Researcher: The target is protein-disulfide reductase from Macrostomum lignano.

Target sequence: MSAKITPLSLTVQDKARNVHKGSDVFKGKKIMLYFSAHWCPPCRTFTPALALFYEEAKASHPNLECVFVSCDRDEASMLSYFNESHGDYYVLPFNSEERTGLAKQYQVSGIPCLIVVDEEGKVLKPNAREDVQKGNFAAINQW

Starting minibinder sequence: MTKNQIVLARLKQLNKGFSKTLMSIVRLLADSKDSDDKAVVSDGLMIHAMIMKMIRMYKEKVANE

The two are predicted to dock like this:
């Protein structure tokens, strides 16, 4: 049986290029796994809404986290997109095996895709995009 | 405080009011089909991204002091 990829098992980077262990930053959290790419026009529309949602919701929901799982084709595109359009959350390193592994594990077939999981990778909300687009912070409690 | 620290603090204060107000507008207009309403939301999100870019720029400048 293949090992399950969990938020606790991840290595992630922040916008300052600091590396974090998932066990240090995702314990006790609801984690939005955001599958996205700069070449994707609907992603470019959704990402600013997610960035605002994350920033505002974090004040009342400090247990909310987000990880950008890039489907970009090269590291420069991923980092430019992350730095210019995404919120102050995390990204999986471009060379991470977990980038494709998470997409397979959650059967991601299209982007943008926003899946909410707990620290052990259990799906709490299979598609949270509408909650984000509506600014529905109360939904975080239901997740 | 250094000049960079002062600018950073003022940008954070600007964003605090802006992002809260924008979120309120996003909620109010979430289900609207009106093109002007959609444009206000879209333009507001772009302004927010620009403010956040300035904040990140000055965070880096402060960190390098």
């Amino acid at each position: 049986m293949s090992a399950k990829i969990t938020p606790l098992s991840l290595t992630v980077q922040d916008k300052a290029r600091n590396v974090h262990k998932g066990s240090d930053v995702f314990k006790g959290k609801k984690i939005m796994l955001y599958f996205s790419a700069h070449w994707c026009p609907p992603c470019r529309t959704f990402t600013p809404a997610l960035a605002l949602f994350y920033e505002e919701a974090k004040a009342s929901h400090p247990n909310l986290e987000c990880v950008f799982v890039s489907c970009d084709r090269d590291e420069a595109s991923m980092l430019s997109y992350f730095n210019e359009s995404h919120g102050d959350y995390y990204v999986l390193p471009f060379n991470s095996e977990e980038r494709t592994g998470l997409a397979k594990q959650y059967q991601v077939s299209g982007i943008p895709c926003l899946i909410v999981v707990d620290e052990e990778g259990k799906v709490l909300k299979p598609n949270a995009r509408e909650d984000v687009q509506k600014g529905n912070f109360a939904a975080i409690n239901q997740w | 405080m250094t000049k960079n620290q002062i600018v950073l603090a003022r940008l954070k204060q600007l964003n605090k009011g802006f992002s809260k107000t924008l979120m309120s507008i996003v909620r109010l207009l979430a289900d609207s089909k009106d093109s002007d309403d959609k444009a206000v939301v879209s333009d507001g999100l772009m302004i927010h991204a620009m403010i956040m870019k300035m904040i990140r720029m000055y965070k880096e400048k402060v960190a390098n002091e």

Modeller: Every structure and every change in binding here is computed, not measured.

Researcher: The binder's M23, in helix 1, rests against the target's L52, F53, E56 and F137. I'm curious whether M23F leaves the target bound more firmly than the starting design, our incumbent, does.

Modeller: No, far less firmly, the prediction says. The ring keeps those partners and adds the target's G135, but nearby packing is lost, between the binder's S19 and the target's E56 and between the binder's R27 and the target's F137. A rigid ring probably cannot settle into the space a flexible methionine fills.

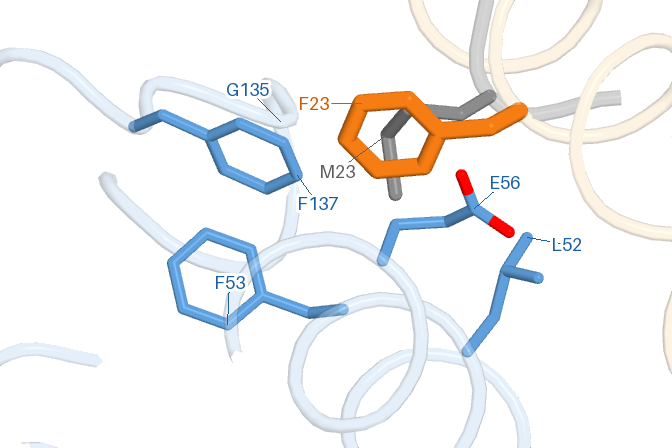
M23F beside the target's L52, F53, E56, G135 and F137, with the old side chain gray, the new one orange and target residues blue. Throughout, dashed lines are the polar contacts of just the one model drawn; the discussion ignores those that don't recur across predictions.

Researcher: In helix 2, the binder's R56 lies against the target's K15, a like charge, and hydrogen-bonds to the backbone of the target's N83. Is the R56I mutant a poorer binder than the incumbent?

Modeller: Yes, it is predicted to be poorer. Isoleucine removes the repulsion and still meets K15, but it no longer reaches N83. Losing that contact may cost more than the charge relief returns.

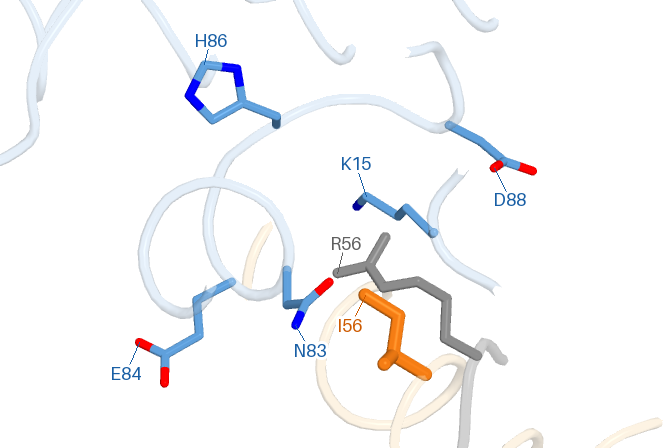
R56I with the target's K15, N83, E84, H86 and D88.

Researcher: The binder's S19, in helix 1, sits against the target's E56 and hydrogen-bonds to it. What is your verdict on S19E: a help, a hindrance, or neither?

Modeller: A large predicted hindrance. No reliable bound arrangement emerges, so there are no new contacts to read. Plausibly, glutamate is too long for this close approach, and it would set a negative charge beside E56 where a hydrogen-bond donor was.

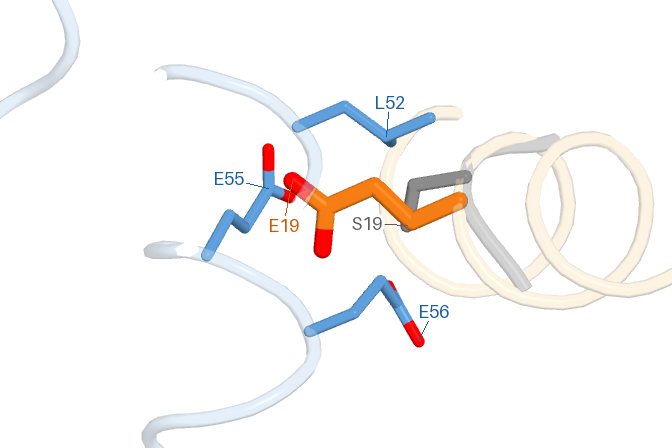
S19E laid onto the incumbent's pose, with the target's L52, E55 and E56.

Researcher: A30, in a binder loop, nestles against the target's K134. Were the binder to carry A30L, how would it fare relative to the incumbent?

Modeller: Likely far worse. The complex can no longer be modelled with confidence. My inference is that the loop lies too close to K134 to accept a larger side chain.

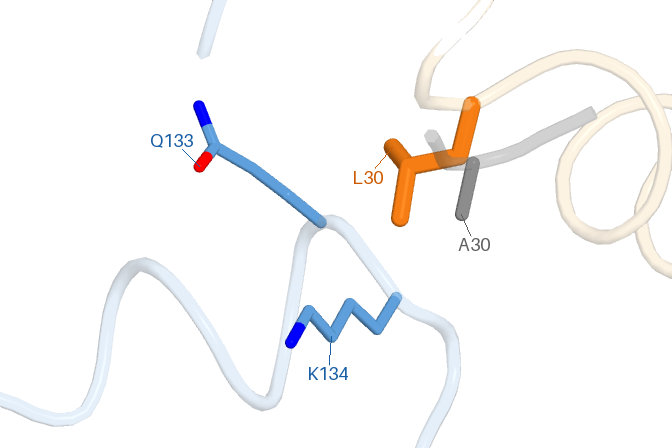
A30L with the target's Q133 and K134.

Researcher: The binder's M52, in helix 2, only grazes the target's E55 and D88. Any binding benefit from M52Y?

Modeller: None, it is a predicted liability. Tyrosine hydrogen-bonds to E55 and lies against both it and the target's G87, and a few contacts appear elsewhere. Those gains don't explain the decline, and they show that a fuller interface need not be a better one.

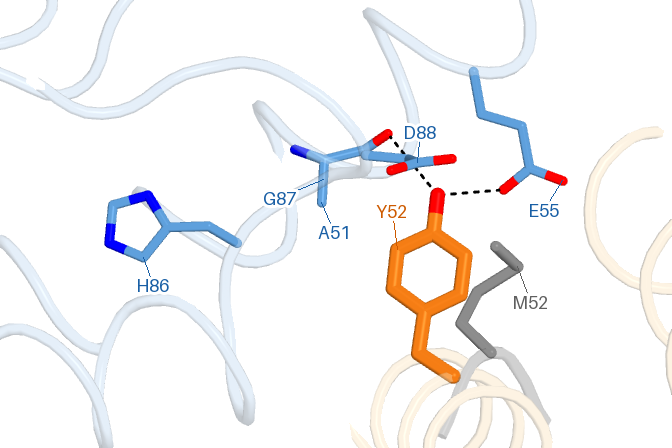
M52Y with the target's A51, E55, H86, G87 and D88.

Researcher: The binder's K20, in helix 1, just brushes the target's E56. Does K20A leave the target bound more firmly than the incumbent does?

Modeller: No, about as firmly in the prediction, so the incumbent stays. Alanine brushes E56 too. The lysine makes no salt bridge with that glutamate, which suggests its long, charged side chain contributes little here.

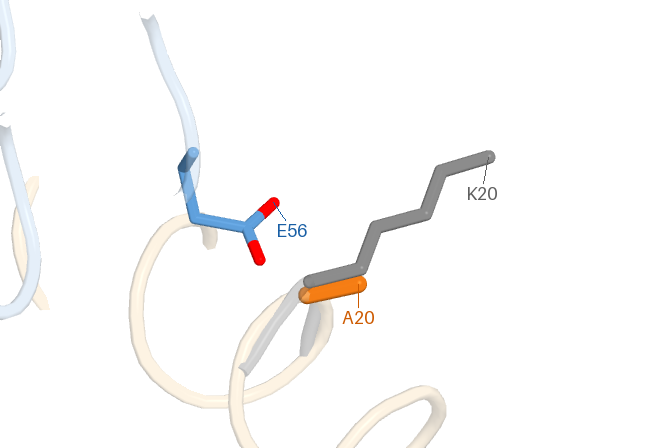
K20A with the target's E56.

Researcher: Back to the binder's loop, where A30 leans on the target's K134. Is A30D a poorer binder than the incumbent?

Modeller: Yes, much poorer by prediction. Aspartate touches K134 but forms no salt bridge with it. Meanwhile the binder's M23 loses the target's F53, and the binder's R27 stops packing against the target's G135. Taken with A30L, this suggests that extra bulk here, charged or greasy, disturbs how helix 1 is seated.

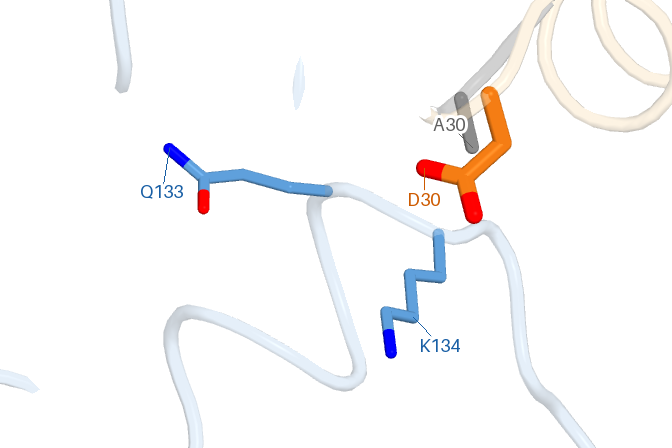
A30D with the target's Q133 and K134.

Researcher: The binder's L45, in helix 2, covers the target's P48, A49 and L52. Is L45F a help, a hindrance, or neither?

Modeller: A hindrance, and the predicted loss is large. Phenylalanine touches the same residues, so the contacts alone don't account for it. Leucine's shape may simply match this nonpolar stretch of target helix better than a flat ring does.

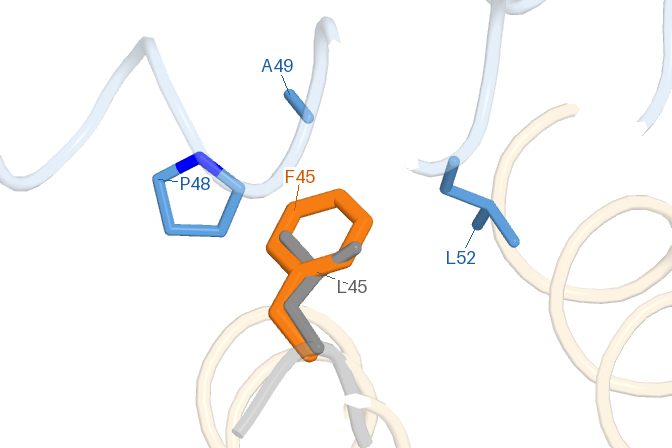
L45F with the target's P48, A49 and L52.

Researcher: The binder's N15, in helix 1, hydrogen-bonds to the target's E55. With N15K, how would the binder fare against the incumbent?

Modeller: Likely on par, so N15 is retained. Lysine makes a salt bridge with E55, and the binder's M23 picks up the target's G135. However, the binder's S19 loses its hydrogen bond to the target's E56, and the binder's R27 slips off the target's F137. The gains and losses may roughly cancel.

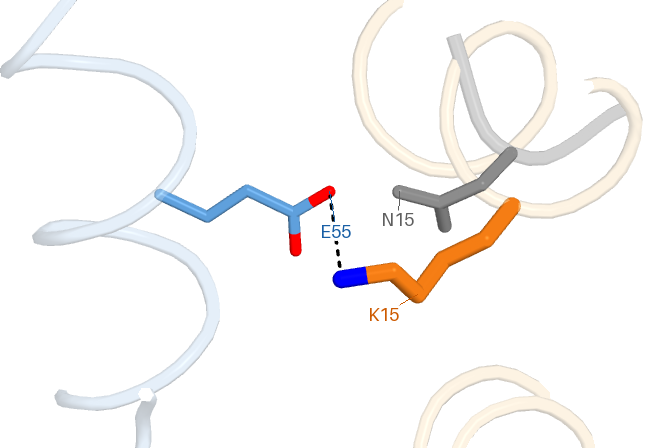
N15K with the target's E55.

Researcher: Return to the binder's M23, set among the target's L52, F53, E56 and F137. Any binding benefit from M23I?

Modeller: No, it is expected to weaken binding. Isoleucine holds on to L52, E56 and F137 but loses F53. It is shorter than methionine and branches next to the backbone, so it probably cannot extend as far into this largely hydrophobic patch.

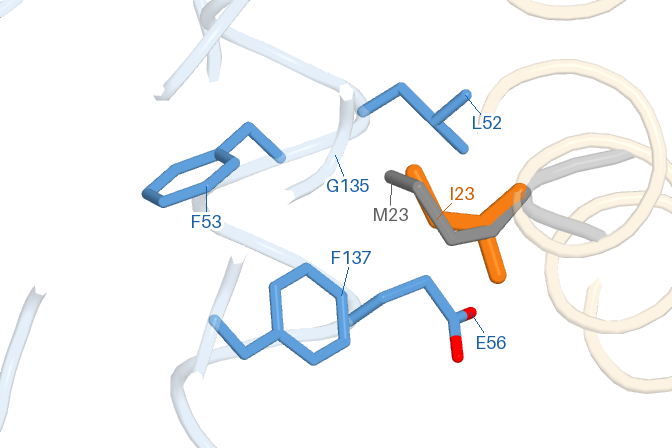
M23I with the target's L52, F53, E56, G135 and F137.

Researcher: The binder's H48, in helix 2, presses against the target's L52 and hydrogen-bonds to the target's E55. I'd like to know whether H48N holds the target more firmly than the incumbent does.

Modeller: No, the computed hold is far weaker. Asparagine makes only glancing contact with either residue. Histidine seems to do two jobs, offering a ring face to the leucine and a donor to the glutamate, and the smaller amide apparently lacks the reach for both.

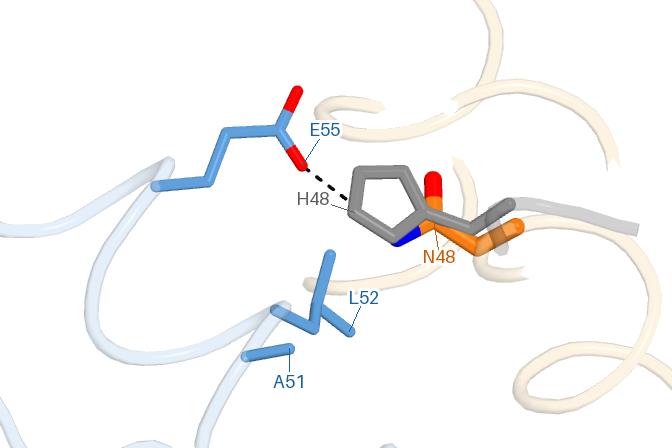
H48N with the target's A51, L52 and E55.

Researcher: The binder's R56 is still against the target's positively charged K15, with its hydrogen bond to the target's N83 backbone. Is R56F a poorer binder than the incumbent?

Modeller: No, it is predicted to be better, and it becomes the incumbent. Phenylalanine packs against both K15 and N83. Like isoleucine, it removes the like-charge pairing, but its broad ring also spans to N83, which may be the difference. A backbone hydrogen bond appears between the binder's K20 and the target's E56, but R56I gains that too, so it is unlikely to be decisive.

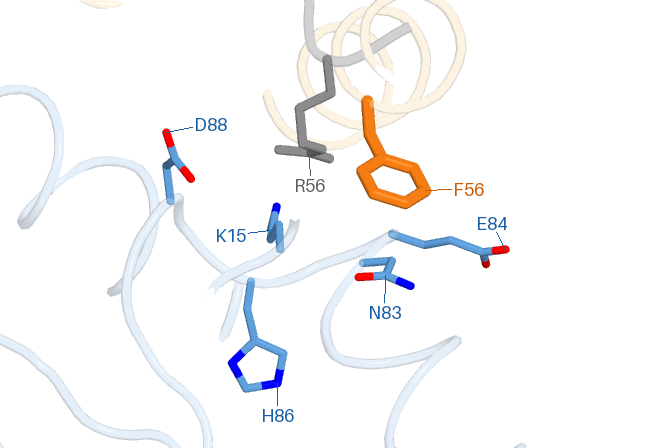
R56F with the target's K15, N83, E84, H86 and D88.

Researcher: With F56 now in the binder, its L45 still lies over the target's P48, A49 and L52. Your verdict on L45W: help, hindrance, or neither?

Modeller: A predicted hindrance. Tryptophan keeps P48 and A49 and reaches the target's Q133, but gives up L52. Helix 2 gains some packing nearby, while the binder's S19 loses its hydrogen bond to the target's E56. Neither aromatic residue matches leucine here, which points to shape mattering more than added surface.

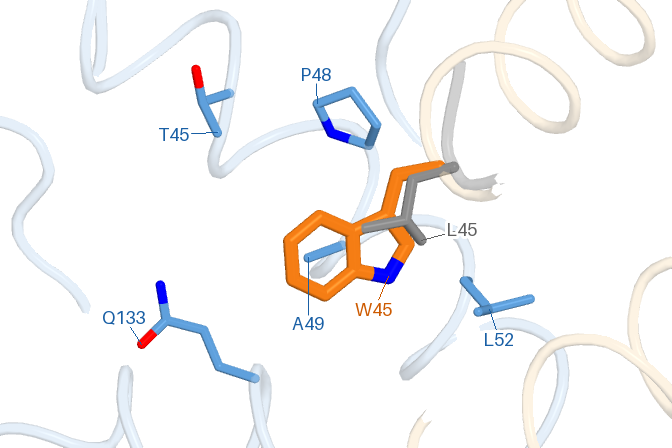
L45W with the target's T45, P48, A49, L52 and Q133.

Researcher: The binder's K53, in helix 2, lies along the target's E84 and forms a salt bridge with it. Were the binder to carry K53E, how would it compare with the incumbent?

Modeller: Likely much worse, with no trustworthy docked structure. Reversing the charge would replace attraction to E84 with repulsion, which is the probable cause.

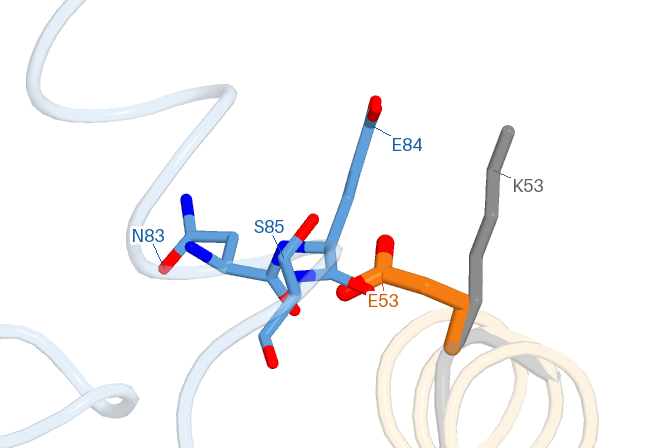
K53E laid onto the incumbent's pose, with the target's N83, E84 and S85.

Researcher: The binder's own A49, in helix 2, makes only faint contact with the target's E84. Any binding benefit from A49T?

Modeller: Yes, a predicted benefit, so the incumbent now carries both R56F and A49T. Threonine lightly touches the target's P48, E84 and S85. With a methyl and a hydroxyl, it may fill a small gap between nonpolar and polar neighbours, though contacts this light don't settle the reason.

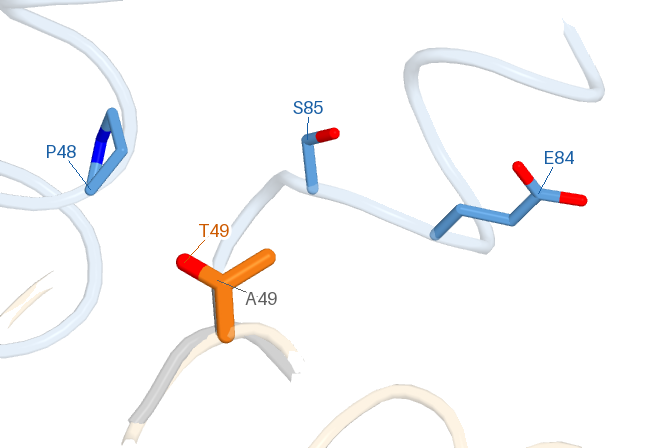
A49T with the target's P48, E84 and S85.

Researcher: In this incumbent, the binder's S19 hydrogen-bonds to the target's E55 and E56 and is tucked against the latter. Would S19F leave the target bound more firmly?

Modeller: No, far less firmly by prediction, and the binder's placement becomes uncertain. Phenylalanine cannot supply the hydroxyl's hydrogen bonds, and it probably crowds the glutamates. Together with S19E, this suggests the position needs a small donor.

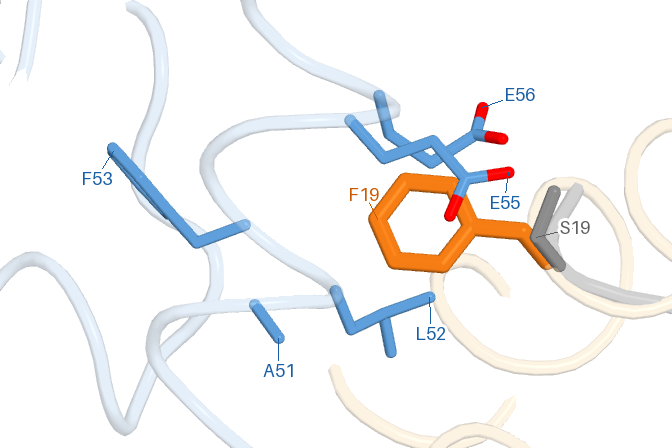
S19F laid onto the incumbent's pose, with the target's A51, L52, F53, E55 and E56.

Researcher: The binder's M23 now contacts the target's L52, F53, E56, G135 and F137. Is M23L a poorer binder than the incumbent?

Modeller: Yes, far poorer in the model. Leucine retains only E56 and F137. The binder's S19 and K20 also lose hydrogen bonds to the target's E55 and E56 respectively, and the binder's E60 loses a salt bridge with the target's R17. Since phenylalanine and isoleucine fall short as well, methionine's long, unbranched, flexible chain seems to matter beyond its hydrophobicity.

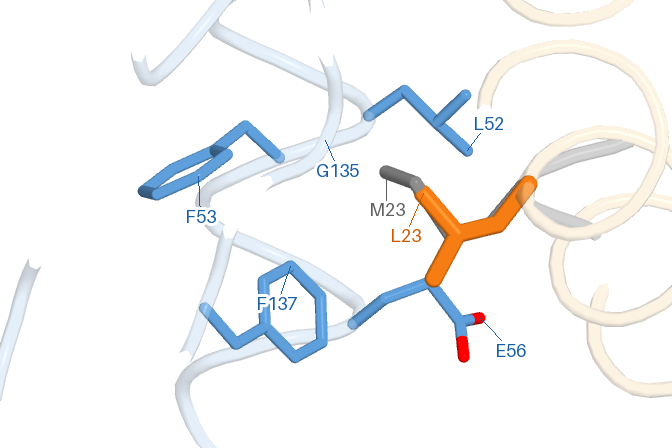
M23L with the target's L52, F53, E56, G135 and F137.

Researcher: Which design comes out best overall?

Modeller: The one carrying R56F and A49T. It is predicted to bind better than the starting design, and its interface is modelled with confidence.

Final sequence: MTKNQIVLARLKQLNKGFSKTLMSIVRLLADSKDSDDKAVVSDGLMIHTMIMKMIFMYKEKVANE

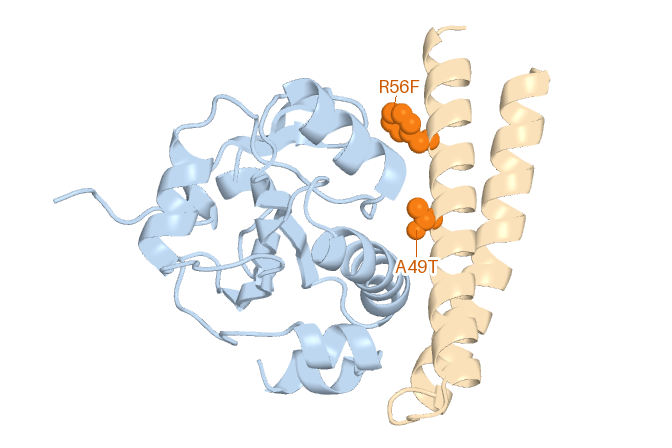
The whole final complex, with the target pale blue, the binder pale orange and the side chains that differ from the start as orange spheres.

Researcher: So what does this target want from a binder?

Modeller: The predictions favor a closely fitted nonpolar centre around the target's L52. That means methionine at binder position 23, reaching the target's F53 and F137, and leucine at 45, over the target's P48 and A49. The binder's L22 also packs on L52, though it is not varied.

Around that centre, they favor hydrogen-bond donors for the target's E55 and E56: a small serine at binder position 19, histidine at 48, and either asparagine or lysine at 15. Lysine at 53 suits the target's E84, and a small alanine at 30 suits the target's K134. The modelled gains come from phenylalanine at binder position 56, against the target's K15 and N83, and threonine at 49, while position 20 tolerates alanine. The binder's D31, K59 and E60 form salt bridges with the target's K134, D88 and R17 respectively, but no mutant tests them.

The predictions argue against larger side chains at binder positions 19 and 30, branched or aromatic ones at 23, and aromatic ones at 45. They also disfavor asparagine at 48, tyrosine at 52, isoleucine at 56, and acidic residues at 19 or 53, where they would face the target's glutamates.